Q: The target is the death domain-containing protein CRADD-like, from Eupercaria.

Target sequence: MDPVHKDLLRAHRLELSGQLLVTDTIVPLLFQEDVLTEAHVQLIEAQLTDRKRTLKLLDLLPARGPRAFHAFIRALDEYSWVRDRLLLDLQTGPGPGPGTGPGPGPGTGPGPGPEPEPGPSGESRCR

Starting nanobody: QVQLVESGGGLVQPGRSLRLSCAASGYISKYARRAWYRQAPGKQRELVASIFMRDKTNYADSVKGRFTISRDNGKNTVYLQMNSLKPEDTAVYYCNVRSRDYWGQGTQVTVSS

This is the structural model for those sequences.
């Protein structure tokens, strides 16, 4: 996922977790688009609350390739006010608004270092 | 390999009903969306009805209240009950699983007096 899209979803994490019911249409549509695997759907469904299901989805999306963000946006038809806010904030960016501090500094760097895994060149099917 | 076979199409008078069936051979994830599409001559293929995990359903506005999608996982089959048929429902109806992955060959539905 593009870092700009990762940052956008991170900034809206609390709002998304409170506003989305993801298991009815969002998760199934993301499965249809091959953004989520069957194992991912099982993991989301195993969460005990709707908030936790949404948070689990938001934890999985950043690693799901370059198409994951726009597939997520397309899955928000029943949540058009959320979709439109995300798209507006993406288009206008963080802006030079008052109190804008430095972005994530080097000390807030990403999690563990880069994944050492080469692509699965020996696999015969799309994974 | 999954094959999808539609059945139940035919010629009917306006106001009558048909039930389409789509039987699948092979594995289909219980999470996969099942859908019916239709294509009239000279028109683009359009979504008619879909059924998601937990049996969430969606319908095209033109068929709401008249058509019902359902599934039987034990028979690996999806159905489309079409009531109050109109001439504008005339099309080839296609079964689809997981958007781009599996399509049936289609079954003709013709509604005319």
């Amino acid at each position: 996922m593009d870092p700009v899209h990762k940052d956008l979803l991170r900034a809206h994490r609390l709002e998304l977790s409170g506003q989305l019911l993801v298991t009815d249409t969002i998760v199934p549509l993301l499965f249809q688009e091959d953004v989520l695997t069957e194992a991912h759907v099982q993991l989301i469904e195993a969460q005990l609350t709707d908030r936790k299901r949404t948070l689990k989805l938001l934890d999985l999306l950043p690693a799901r390739g370059p198409r994951a963000f726009h597939a997520f946006i397309r899955a928000l038809d029943e949540y058009s006010w959320v979709r439109d806010r995300l798209l507006l904030d993406l288009q206008t960016g963080p802006g030079p608004g008052p109190g804008t501090g430095p972005g994530p500094g080097p000390g807030t760097g990403p999690g563990p270092g880069p994944e050492p895994e080469p692509g699965p060149s020996g696999e015969s099917r799309c994974r | 390999q999954v094959q999808l076979v539609e059945s139940g199409g035919g010629l009917v008078q306006p106001g009558r009903s048909l039930r389409l069936s789509c039987a699948a051979s092979g594995y289909i994830s219980k999470y996969a969306r099942r859908a019916w599409y239709r294509q009239a001559p000279g028109k683009q293929r359009e979504l008619v009805a879909s059924i998601f995990m937990r049996d969430k359903t969606n319908y095209a506005d033109s068929v709401k209240g008249r058509f019902t999608i359902s599934r039987d996982n034990g028979k690996n089959t999806v159905y489309l009950q079409m009531n109050s048929l109109k001439p504008e429902d005339t099309a080839v109806y296609y079964c689809n699983v997981r958007s781009r992955d599996y399509w049936g060959q289609g079954t003709q539905v013709t509604v005319s007096s």

A: All structures and binding effects here are computed predictions rather than measurements.

Q: Numbering each chain sequentially, what does threonine in place of the nanobody's Ala32, in CDR1, do?

A: The mutant scores below its parent, the starting design. Ala32 only grazes the target's Phe31, and with threonine no reliable binding pose emerges. A branched side chain may fit poorly in the parent's arrangement.

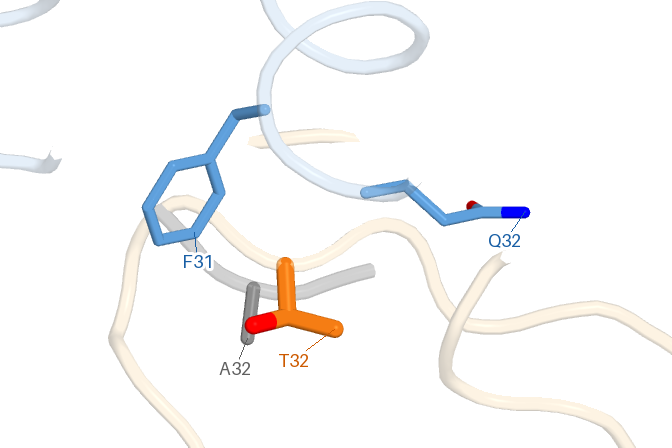
Threonine (orange) in place of Ala32 (gray), with target residues Phe31 and Gln32 in blue. The close-ups each come from a single predicted structure, whose polar contacts are dashed; the text follows the consensus of the predictions, so the two can differ.

Q: And valine in place of Met53, in CDR2?

A: Predicted affinity falls. Met53 lies against the target's Pro28, Val41 and Glu45, whereas the mutant cannot be placed with confidence. Valine is probably too short to span that patch.

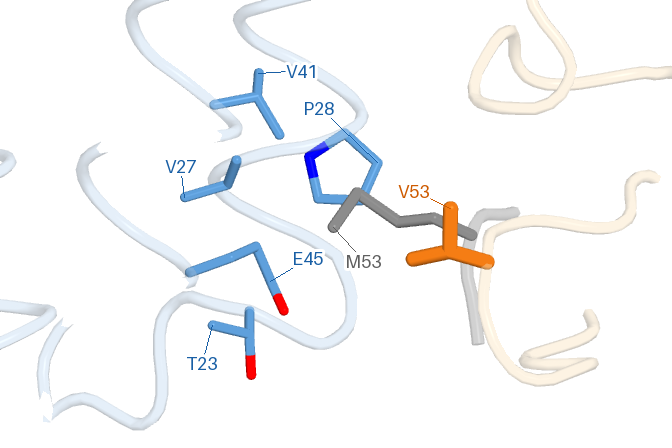
Valine in place of Met53, with target residues Pro28, Val41 and Glu45.

Q: What about arginine in place of Ala32, with glutamine in place of CDR2's Arg54?

A: It scores about level with the parent, which stays. The pose is different, however. Arg32 meets the target's Leu21 and forms a salt bridge with its Asp50. Arg54's salt bridge to target Glu45 is gone, and Gln54 merely brushes target Gln19.

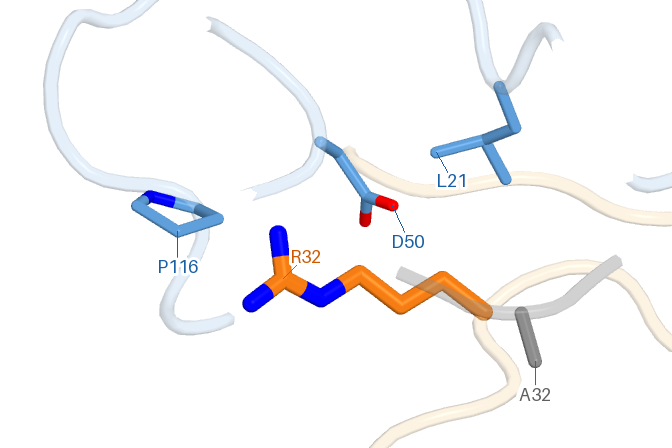
Arginine in place of Ala32, with target residues Leu21, Asp50 and Pro116.

Q: How does glutamine in place of Arg33, in CDR1, fare?

A: It is inferior by the score. Arg33 rests against the target's Gln32, and the mutant has no dependable pose. The shorter glutamine may offer too little surface there.

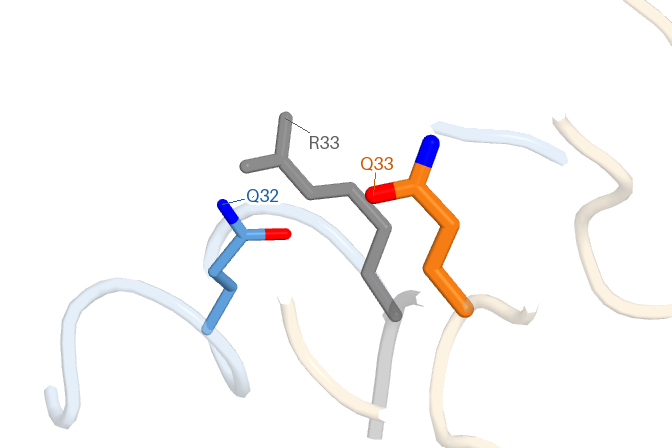
Glutamine in place of Arg33, with target residue Gln32.

Q: Isoleucine in place of Ala32, plus methionine in place of CDR2's Phe52?

A: Predicted affinity falls, and the pose becomes uncertain. Phe52 covers the target's Pro28 and Leu29, a hydrophobic surface suited to a flat ring. Either losing that ring or enlarging position 32 could be responsible.

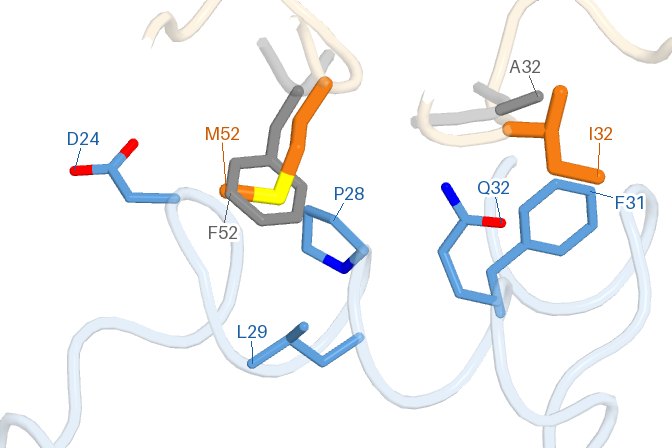
Methionine in place of Phe52 and isoleucine in place of Ala32, with target residues Pro28, Leu29 and Phe31.

Q: What happens with asparagine in place of Tyr27, in CDR1?

A: This mutant scores below the parent. Tyr27 hydrogen-bonds to the target's Glu38, and no clear pose survives the swap. Asparagine can also donate a hydrogen bond, but probably lacks the reach.

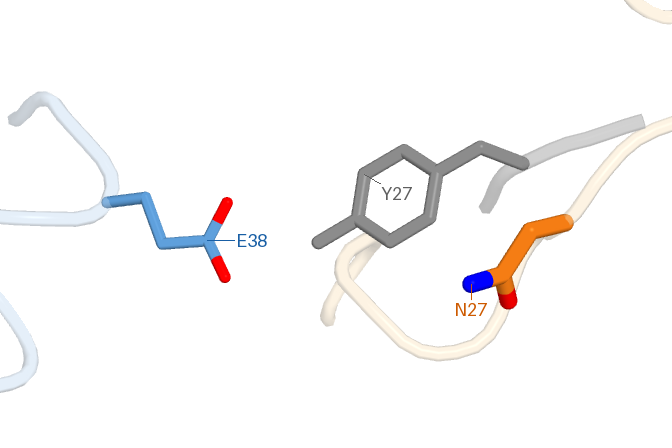
Asparagine in place of Tyr27, with target residue Glu38.

Q: And leucine in place of Phe52, with isoleucine in place of Arg54?

A: The pair is inferior by the score, with no trustworthy pose. It removes both the ring over the target's Pro28 and Leu29 and the charge that pairs with its Glu45, so the two costs cannot be separated.

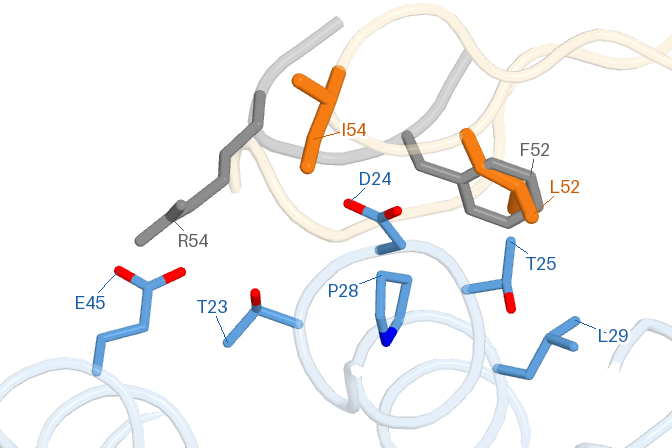
Leucine in place of Phe52 and isoleucine in place of Arg54, with target residues Pro28, Leu29 and Glu45.

Q: What about tyrosine in place of Met53, with alanine in place of CDR3's Ser99?

A: Predicted affinity rises sharply, and this mutant becomes the parent. Tyr53 keeps methionine's contacts with the target's Pro28, Val41 and Glu45, reaches its Val27, and adds a hydrogen bond to Glu45. A ring tipped with a hydroxyl seems well matched to a hydrophobic patch bordered by an acid. Ala99 also settles against target Gln32, which serine only skimmed, so both swaps may contribute.

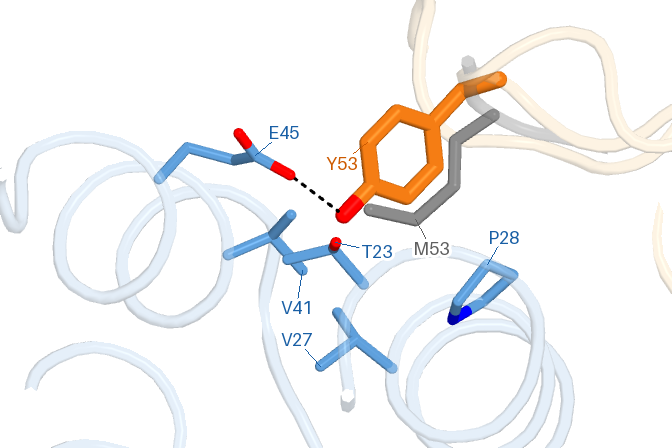
Tyrosine in place of Met53, with target residues Val27, Pro28, Val41 and Glu45.

Q: Lysine in place of Arg98, in CDR3?

A: It scores far below the new parent. Arg98 forms a salt bridge with the target's Asp34, while the mutant finds no convincing pose. Lysine keeps the positive charge, so that contact alone does not explain the drop.

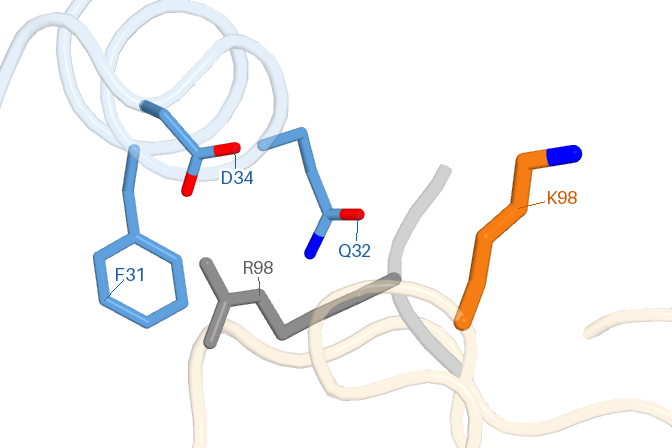
Lysine in place of Arg98, with target residues Phe31, Gln32 and Asp34.

Q: How about arginine in place of CDR1's Ser29, with glutamine in place of CDR2's Asn58?

A: Predicted affinity falls steeply, and the pose is unresolved. Ser29 sits against the target's Phe31 and hydrogen-bonds to its Glu38, while Asn58 has no lasting contact. Crowding at position 29 is plausible, though the swap is not isolated.

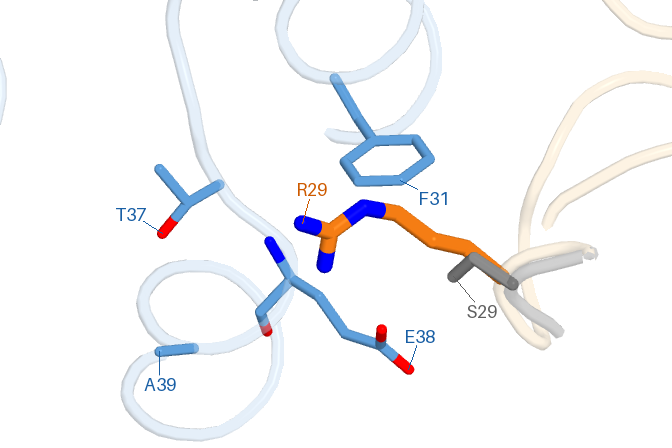
Arginine in place of Ser29, with target residues Phe31 and Glu38.

Q: Leucine in place of CDR1's Tyr31, together with lysine in place of Arg54?

A: By the score this is far inferior, and no firm pose results. In the parent, Tyr31 lies across the target's Phe31, Glu38, Val41 and Gln42, while Arg54 touches its Thr23 and pairs with Glu45. Keeping hydrophobic bulk and positive charge is apparently not enough.

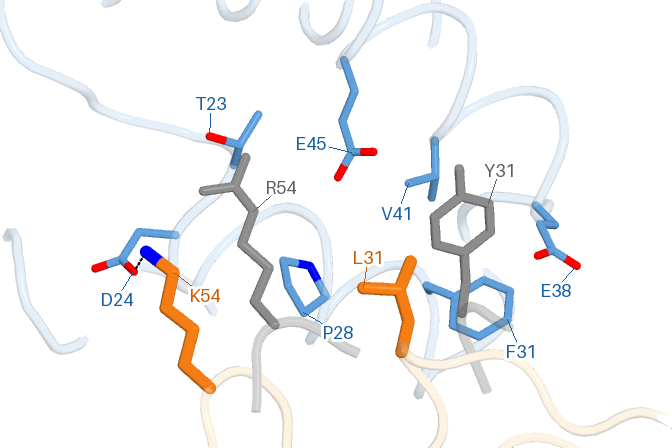
Leucine in place of Tyr31 and lysine in place of Arg54, with target residues Thr23, Phe31, Glu38 and Glu45.

Q: What of serine in place of Ala32, with methionine in place of Tyr53?

A: The mutant scores far below the parent and cannot be placed reliably. Returning to methionine removes the ring and the hydroxyl that bonds to target Glu45. That fits an important role for Tyr53, although a polar serine near target Phe31 may also hurt.

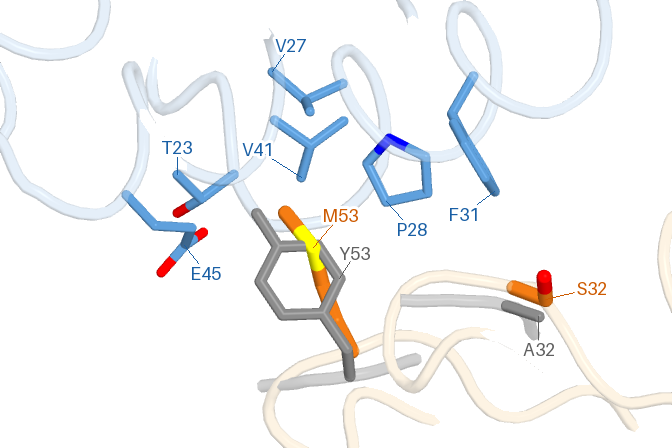
Methionine in place of Tyr53 and serine in place of Ala32, with target residues Val27, Phe31 and Glu45.

Q: And glycine in place of Asp55, in CDR2?

A: It is superior by the score and becomes the parent. The pose shifts, but neither residue contacts the target consistently, so direct contacts do not explain the gain. Glycine may let the loop position its neighbours more comfortably.

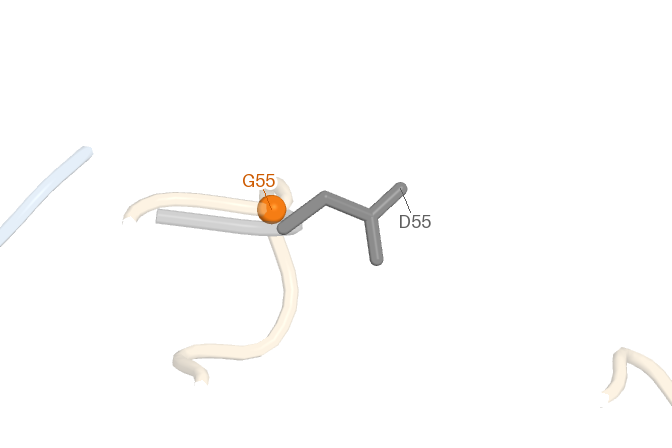
Glycine in place of Asp55, with no target residue near enough to draw.

Q: Serine in place of Tyr31, plus tyrosine in place of Arg54?

A: Predicted affinity falls a long way, leaving no credible pose. Serine is probably too small to cover the target's Phe31 and Val41, and tyrosine cannot form Arg54's salt bridge with target Glu45. Either loss could matter.

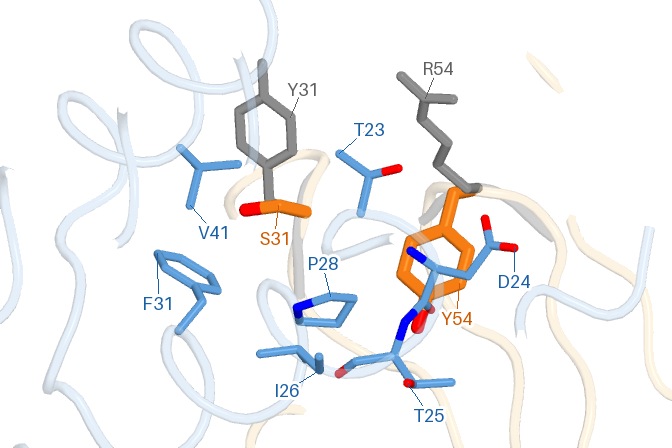
Tyrosine in place of Arg54 and serine in place of Tyr31, with target residues Thr23, Phe31 and Val41.

Q: What does histidine in place of Tyr31 do?

A: It scores far below the parent. His31 still meets the target's Phe31, Glu38 and Val41, even hydrogen-bonding to Glu38, but misses Gln42. The pose shifts, Tyr27 loses its bond to target Glu38, and Tyr53 leaves target Val27. The smaller ring seems to gain its bond at the expense of the wider fit.

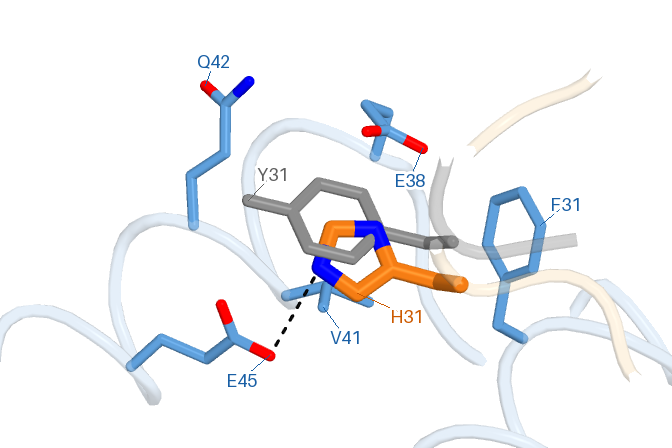
Histidine in place of Tyr31, with target residues Phe31, Glu38, Val41 and Gln42.

Q: In CDR3, what about serine in place of Arg98, with lysine in place of Arg100?

A: Predicted affinity is about unchanged, and the parent stays. Arg98's salt bridge to target Asp34 goes, as do its packing against target Phe31 and its hydrogen bond to that residue's backbone. In a shifted pose, Ser98 takes over target Gln32 from Arg33 and Ala99. Position 100 has no stable contact either way. The contacts leave unexplained why these losses cost so little.

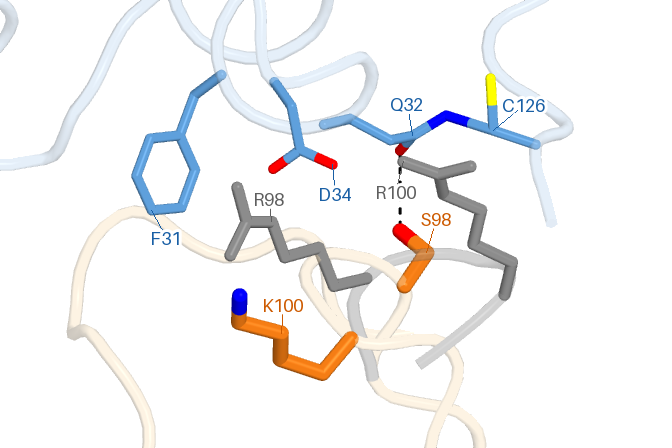
Serine in place of Arg98 and lysine in place of Arg100, with target residues Phe31, Gln32 and Asp34.

Q: Threonine in place of Tyr31?

A: This is far inferior by the score, with no well-defined pose. A short, branched side chain presumably cannot reproduce tyrosine's broad cover of the target's Phe31, Glu38, Val41 and Gln42.

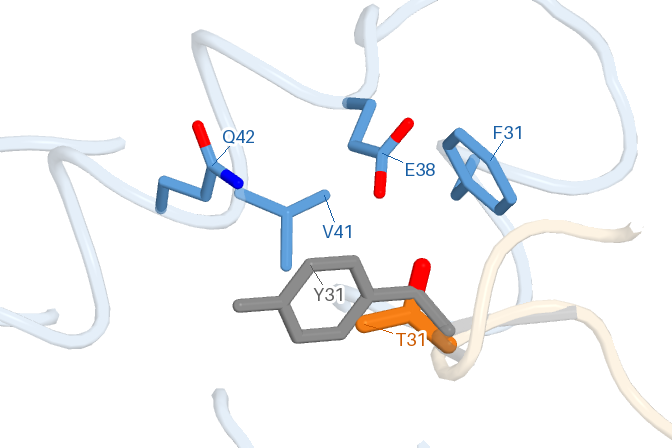
Threonine in place of Tyr31, with target residues Phe31, Glu38, Val41 and Gln42.

Q: And tryptophan in place of Arg33, with leucine in place of Phe52?

A: The mutant scores below the parent. Like arginine, Trp33 leans on and hydrogen-bonds to target Gln32, now through the backbone, but Ala99 loses its contact there. Leu52 keeps the target's Thr25 and Pro28 while missing Leu29. Either swap may account for the decline.

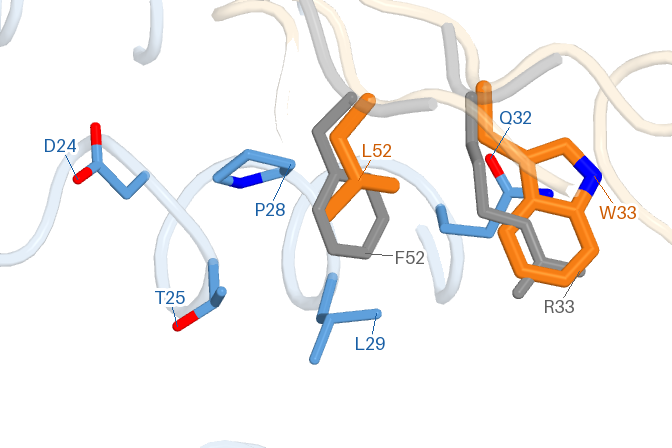
Leucine in place of Phe52 and tryptophan in place of Arg33, with target residues Thr25, Pro28, Leu29 and Gln32.

Q: Which design comes out best overall?

A: The one with tyrosine in place of Met53, glycine in place of Asp55 and alanine in place of Ser99. It scores far above the start, and its interface is predicted with confidence.

Its sequence: QVQLVESGGGLVQPGRSLRLSCAASGYISKYARRAWYRQAPGKQRELVASIFYRGKTNYADSVKGRFTISRDNGKNTVYLQMNSLKPEDTAVYYCNVRARDYWGQGTQVTVSS

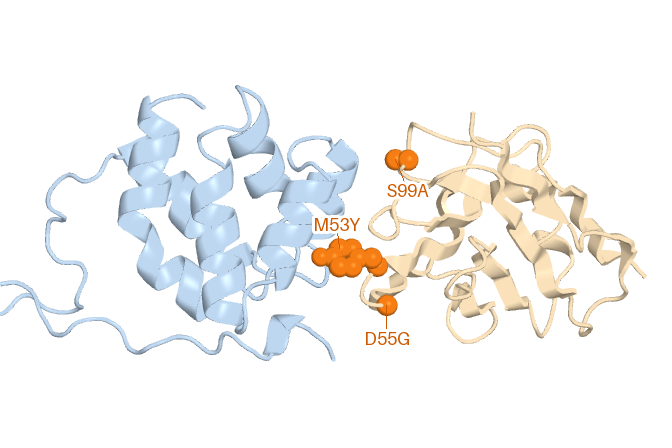
The final complex, with the target pale blue, the nanobody pale orange and side chains that differ from the start as orange spheres.

Q: What does this target want from a binder?

A: The predictions favor aromatic side chains across its helical surface: Tyr31 over the target's Phe31 and Val41, Phe52 over its Pro28 and Leu29, and Tyr53 over its Val27, Pro28 and Val41. They also favor partners for the surrounding acids. The nanobody's Tyr27 and Ser29 serve target Glu38, its Tyr53 and Arg54 serve Glu45, and its Lys56, never varied, serves Glu78. Arg54 lies near the target's like-charged Arg53, yet no mutant replacing it scores above its parent.

Small residues appear to suit nanobody positions 32, 55 and 99, and the long Arg33 suits target Gln32. Arg98 pairs with target Asp34 but seems replaceable in some settings. The predictions argue against smaller side chains at 27, 31 and 53, glutamine at 33, branching at 32, lysine at 98 and, less certainly, bulk at 29 or losing the ring at 52.